Designing a minibinder against BTB/POZ domain-containing protein 19-like

The target is BTB/POZ domain-containing protein 19-like from Gigaspora margarita, possibly a single domain of it.

Target sequence: MYCIHLFTYSSFLLTKMNNEPIQKFLNLPESSKDYDVKIKVGEKSNIKEFKVHYKILTAKSDYFKAALSSRWARRENGFIIFDKPNISPPVFEVLIKYIYTGTFSNNNEVSLFDIFNAADEIGLFEICQQVKKLLRNEALGYFRQVILNLDLSTSTSTL

Starting minibinder: MSRSQRFLKRRLRRFFAIFLEILEAIEEAGGDIERAEKAFEENIDDFIDELFEALIEDRRRRRR

The predicted pose of the binder on its target:
């Protein structure tokens, strides 16, 4: 009983943290033609380029403010070029949607763990707090389910 | 499974071992489910903070 519950709960949390990325936000292209930054994320066969705006990124992220305003920032044909291979495209889609809209949603079931890691690195504090709240609510929900499924209420003890 | 996930899984096992002992004691006592839930709620925020601090520390250690 304990091993099954512990294993099931661990698997539930790991599944939520490692959900396969959903590509629904890939069809939200930059509708504006005045982008001035190209951010390349991911590694090897999972690389994606995002065409984004300097002012928007730097307003929301002190990390991007420092990285993109540096005199050492790589520039090509009037664009700032920035590589972030340690962040996967699905994770970056969540972050960029937040930067542009102010709304955090994990509708594509990307790992909350990976989202937290990337958000912490690029200084998106609100996302970090919301990920903690989401994990808290999931853990409480699962804990209640485990408690209700245990035969504790069938104990007939009266004080 | 990544090294960070394995590290976090180990910490999760510690946390749940404590709560399983609490649940077992409650079951043996004919327990108060509401009290068990409240104890879990009071500890979960600290556990989640510890979990993510360990994640950040593990990431920084690997990047050195």
């Amino acid at each position: 009983m304990y091993c099954i519950h512990l294993f099931t709960y661990s698997s539930f949390l790991l599944t939520k943290m490692n959900n396969e990325p959903i590509q629904k936000f890939l069809n939200l292209p930059e509708s504006s033609k005045d982008y001035d930054v190209k951010i390349k994320v991911g590694e090897k066969s999972n690389i994606k380029e995002f065409k984004v705006h300097y002012k928007i990124l730097t307003a929301k992220s002190d990390y991007f403010k420092a990285a993109l305003s540096s005199r050492w920032a790589r520039r090509e044909n009037g664009f700032i070029i920035f590589d972030k291979p340690n962040i996967s495209p699905p994770v970056f889609e969540v972050l960029i949607k937040y930067i542009y809209t102010g709304t955090f949603s994990n509708n594509n079931e990307v790992s909350l763990f990976d989202i937290f890691n990337a958000a912490d690195e690029i200084g998106l504090f609100e996302i970090c707090q919301q990920v903690k709240k989401l994990l808290r609510n999931e853990a409480l929900g699962y804990f209640r389910q485990v408690i209700l499924n245990l035969d504790l209420s069938t104990s007939t003890s009266t004080l | 499974m990544s090294r960070s996930q394995r590290f976090l899984k180990r910490r999760l096992r510690r946390f749940f071992a404590i709560f399983l002992e609490i649940l077992e004691a409650i079951e043996e006592a004919g327990g108060d489910i509401e009290r068990a839930e409240k104890a879990f709620e009071e500890n979960i925020d600290d556990f989640i903070d510890e979990l993510f601090e360990a994640l950040i520390e593990d990431r920084r250690r690997r990047r050195r």

All structures and changes in binding described here are computed predictions, unconfirmed by measurement.

Q: What does L8G+F16L, in the binder's first helix, do?

A: It is predicted to be neutral, so the starting design remains the incumbent, the best design so far. Glycine gives up L8's packing on target F113, and position 16 makes no steady contact either way. The pose shifts and binder E41 gains a salt bridge to target R136, perhaps compensating.

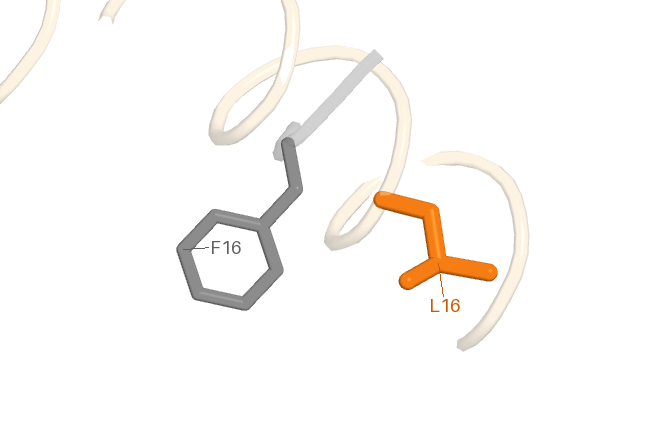
F16L, with the old binder laid onto the new pose and no target residue close enough to draw; close-ups show old side chains gray, new ones orange and target residues blue. Each close-up shows one of several predicted models, with close polar atoms joined by dashes; the discussion ignores those that don't recur across predictions.

Q: How does L8F+E27W fare?

A: This variant is also predicted to be neutral and is dropped. F8 packs on target F113 as leucine did, while W27 loses glutamate's contact with target L152. The larger rings find no new partners.

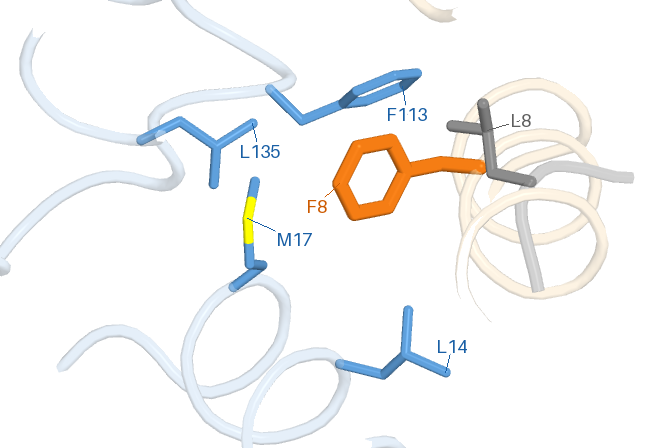
L8F with target L14, M17, F113 and L135.

Q: What about F40V, in the second helix?

A: The variant is expected to be a stronger binder and becomes the incumbent. F40 lay against target A139, L140 and F143; valine keeps only F143. The pose shifts, bringing binder F19 onto target Y142 and binder I26 and A36 onto target I147. The smaller side chain may let the helices settle better on this hydrophobic surface.

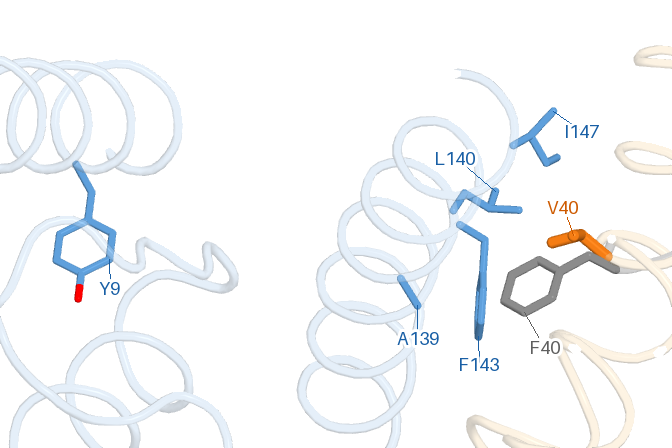
F40V with target Y9, A139, L140, F143 and I147.

Q: What follows from A36R+V40K+F52T?

A: It is predicted to be strongly deleterious, with no reliable pose, and is discarded. Binder A36 and V40 touched target I147 and F143, while binder F52 nestled among target F113, F116, V131, K132 and L135. Burying charges and removing that ring could each be costly.

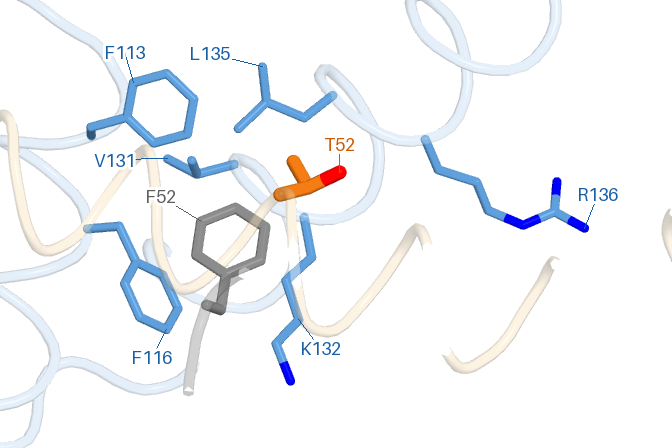
F52T, laid onto the earlier design's pose, with target F113, F116, V131, K132, L135 and R136.

Q: Does L20E+E27F change anything?

A: The predicted effect is neutral, and the incumbent stays. Neither first-helix position had a steady target contact. F27 now reaches target L150 and binder I26 meets target F143, without an overall gain.

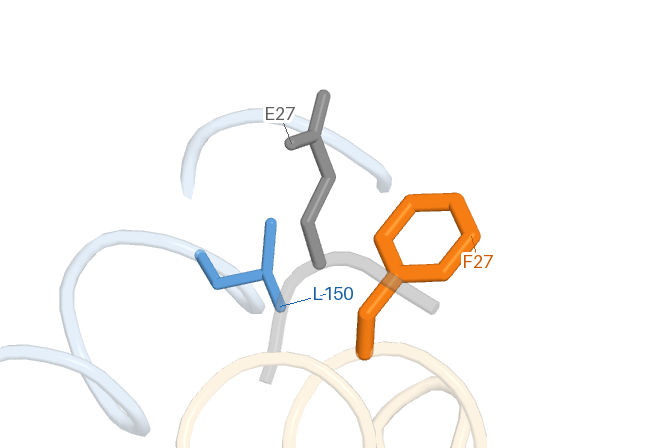
E27F with target L150.

Q: How about E37P+E41W+L55F, along the second helix?

A: A much weaker binder is expected, so it is rejected. No dependable pose emerges. Tryptophan cannot reproduce binder E41's salt bridges to target R136 and R144, proline may distort the helix, and F55 adds bulk where leucine met target F113. Their shares cannot be separated.

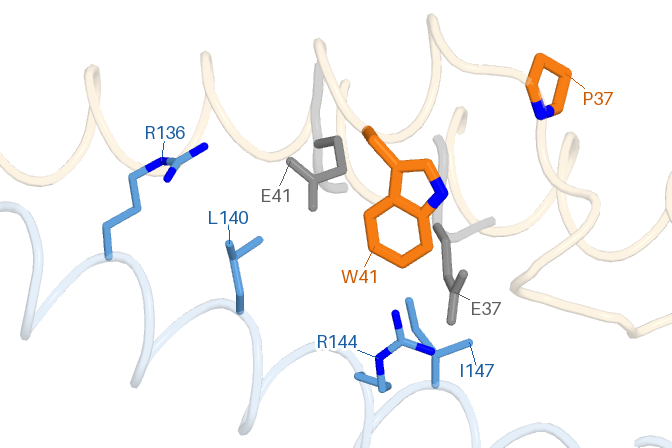
E41W and E37P with target R136, L140, R144 and I147.

Q: What does F16Y do alone?

A: It is predicted to be neutral and is not kept. Neither ring holds a steady target contact in this pose, so the added hydroxyl apparently has little to offer.

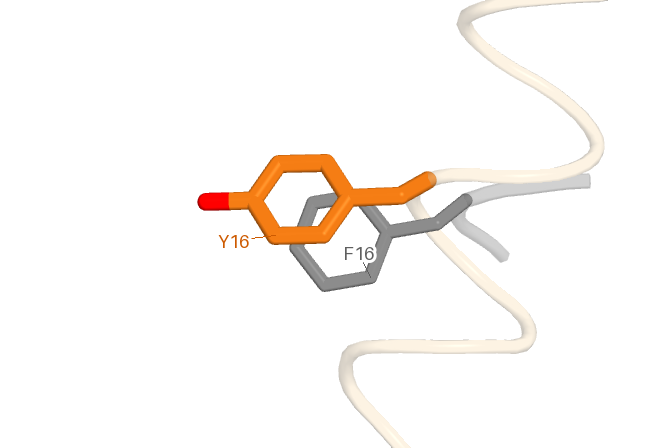
F16Y, with no target residue near enough to draw.

Q: What comes of E37R+L55E+R63W?

A: The variant is expected to be a weaker binder and is set aside. E55 still touches target F113 and adds a hydrogen bond to target N117. However, W63 forfeits arginine's salt bridge to target E121, binder D49 loses its bridge to target K132, and R37 puts positive charge near target R144. Poorer charge pairing is a plausible cause.

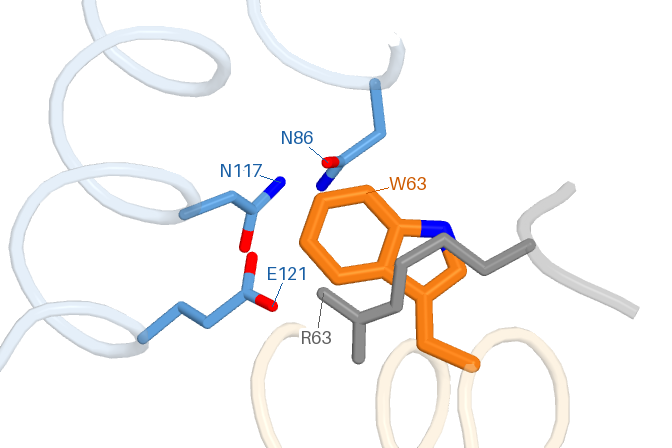
R63W with target N86, N117 and E121.

Q: And L23M+E37K+F47V?

A: This is predicted to be deleterious, and the incumbent stands. Binder L23 and F47 both packed on target F143, but the variant has no trustworthy pose. Disturbing that packing may hurt, as may another positive charge near target R144.

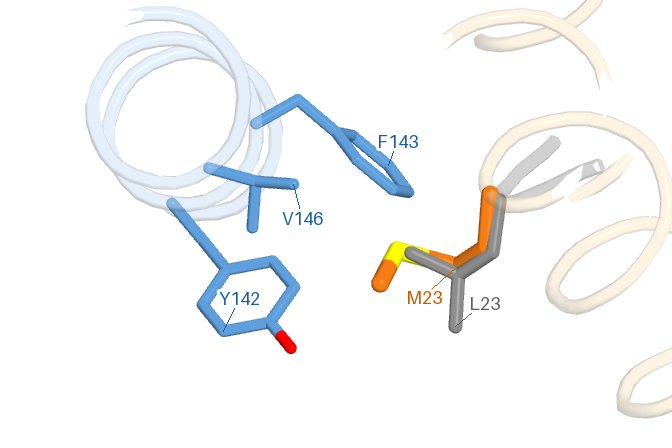
L23M with target Y142, F143 and V146.

Q: What is the effect of E27F+E28A+E37D?

A: It is predicted to be beneficial, giving a new incumbent. E37 only grazed target R144 and I147, whereas the shorter aspartate forms a salt bridge with R144. F27 packs on target L150, and position 28 stays off the interface. Since E27F was neutral alongside L20E, the bridge is an attractive explanation, though no variant isolates it.

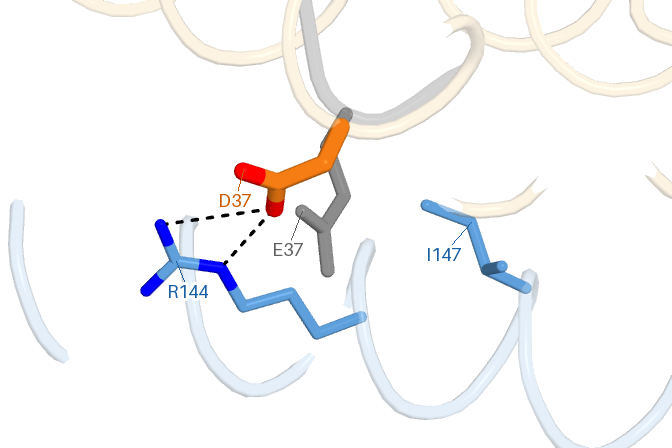
E37D with target R144 and I147.

Q: How does F27Y+I56S+R59K compare?

A: A weaker binder is expected, and it is not adopted. Y27 preserves the contact with target L150. In the second helix, small polar serine loses I56's packing on target F116, while K59 keeps the salt bridge to target D120 but no longer lies against target E121. The thinner packing probably matters.

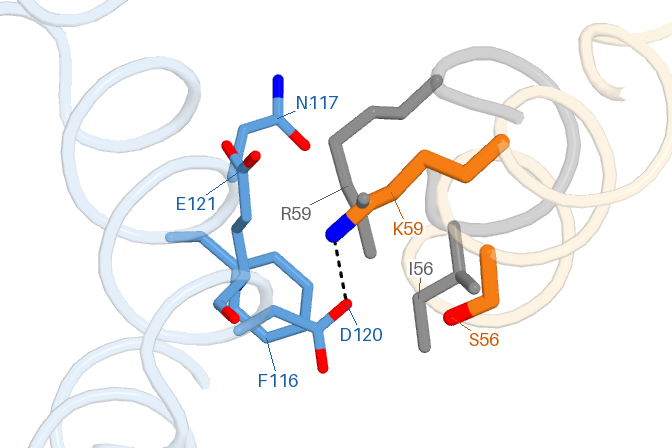
R59K and I56S with target F116, N117, D120 and E121.

Q: What happens with F16Y+R35D+V40I?

A: The combination is predicted to be beneficial and takes over as incumbent. Isoleucine keeps valine's contact with target F143 and extends to target I147. The pose shifts, and Y16 now lies against target A139, Y142 and F143; position 35 has no steady partner before or after. F16Y was neutral alone, so any benefit from it seems to depend on its surroundings.

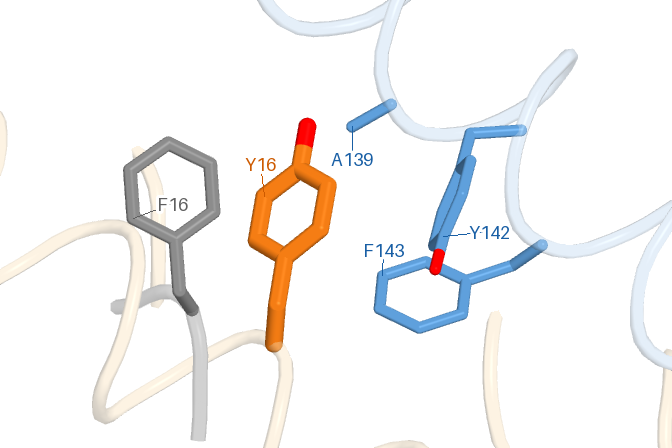
F16Y, with the old binder laid onto the new pose, beside target A139, Y142 and F143.

Q: What does F19Q+L23M+R59N bring?

A: This variant is expected to be a weaker binder and is dropped. Q19 still touches target F143, though with a polar group, and M23 adds target V146 to leucine's partners. N59 retains a hydrogen bond to target N117 but loses arginine's backbone hydrogen bond there and its salt bridge to target D120. Those losses may outweigh the extra packing.

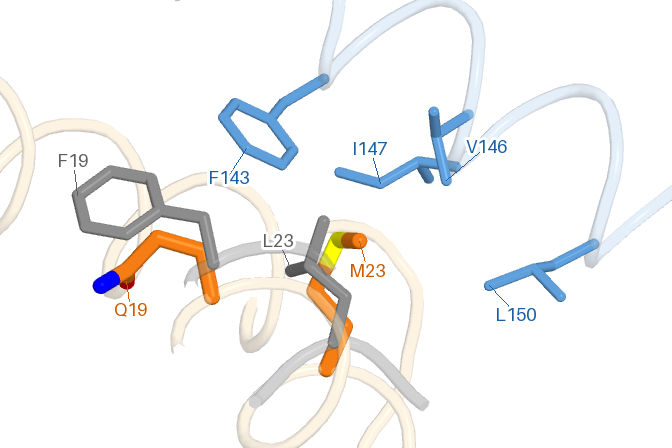
L23M and F19Q with target F143, V146, I147 and L150.

Q: Where does L8G+I44L lead?

A: It is expected to be a much stronger binder and becomes the incumbent. Leucine keeps I44's contacts with target R136 and L140 and adds target A139, while G8 only brushes target F113. Leucine may fit better, and it favors helices more than isoleucine does. L8G was neutral alongside F16L, which points toward I44L without isolating it. The contacts alone do not explain so large a gain.

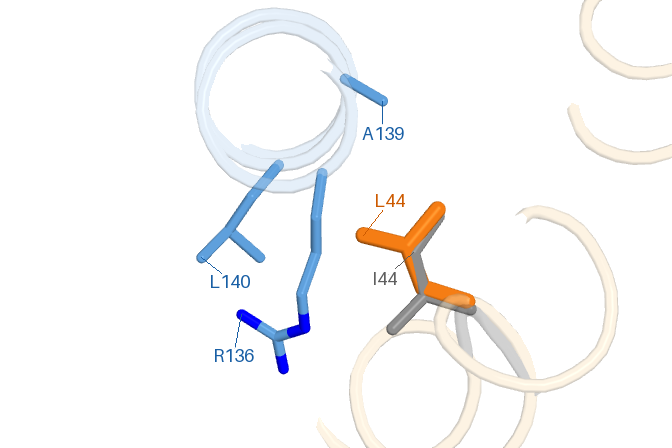
I44L with target R136, A139 and L140.

Q: What is the result of S4I+E21R+I33A?

A: The prediction is strongly deleterious, so the incumbent stays. I33 packed on target I147 and D151, but alanine hardly reaches I147. I4 loses serine's light contacts around target D114, and position 21 remains unengaged. The pose shifts and binder S2 loses its hydrogen bond to target D114, suggesting that both ends of the interface loosen.

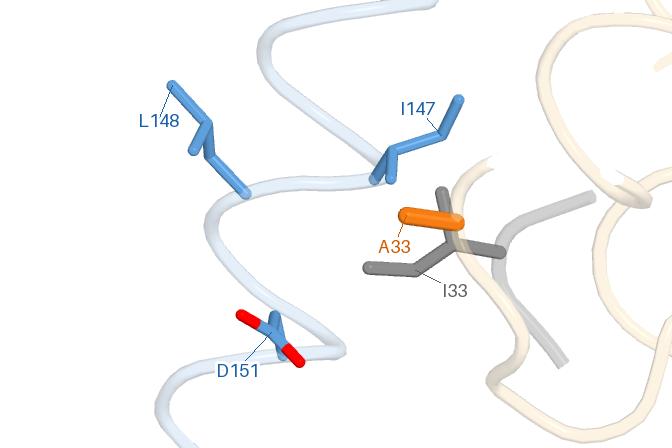
I33A with target I147, L148 and D151.

Q: What about I33R+L44E+I56H?

A: A far weaker binder is expected, with no credible pose, and it is rejected. These second-helix residues packed on target I147, L140 and F116, respectively, among others. Charged or polar side chains probably suit those nonpolar surfaces poorly.

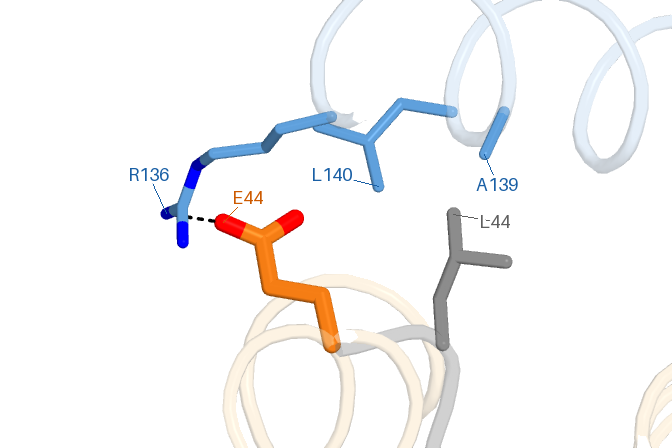
L44E with target R136, A139 and L140.

The best design overall is the L8G+I44L variant, which differs from the start by L8G+F16Y+E27F+E28A+R35D+E37D+F40I+I44L. It has a confidently modelled interface and is expected to be a much stronger binder than the starting design.

Final sequence: MSRSQRFGKRRLRRFYAIFLEILEAIFAAGGDIEDADKAIEENLDDFIDELFEALIEDRRRRRR

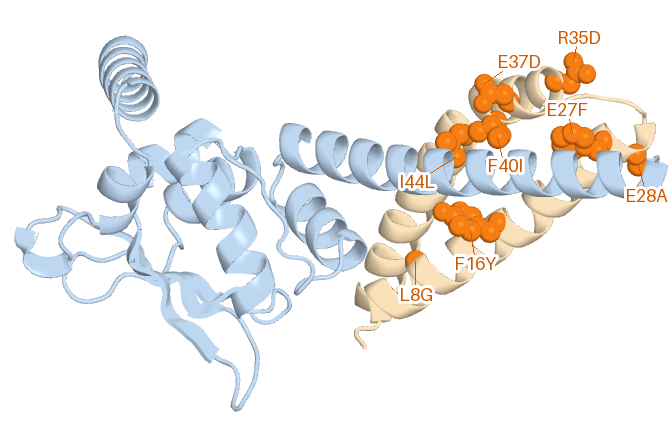
The final complex, with the target pale blue, the binder pale orange and side chains that differ from the start as orange spheres.

The predictions favor hydrophobic cover for two target patches. Around target F143 and I147, the binder uses aromatics at 16, 19 and 27 and aliphatics at 23, 33 and 40, where valine beats phenylalanine. Around target F113, F116 and L135, it uses F52, L55 and I56. Between the patches, binder L44 meets target A139 and L140.

They also favor complementary charges: binder D37, E41, D45 and D49 facing target R144, R136 and K132, and binder R59 and R63 facing target D120 and E121. Binder position 8 tolerates varied sizes. Although the evidence comes from combined replacements, the predictions argue against charged or polar residues at the hydrophobic positions, shrinking I33 or F52, placing proline or a positive charge at 37, and giving up the salt bridges.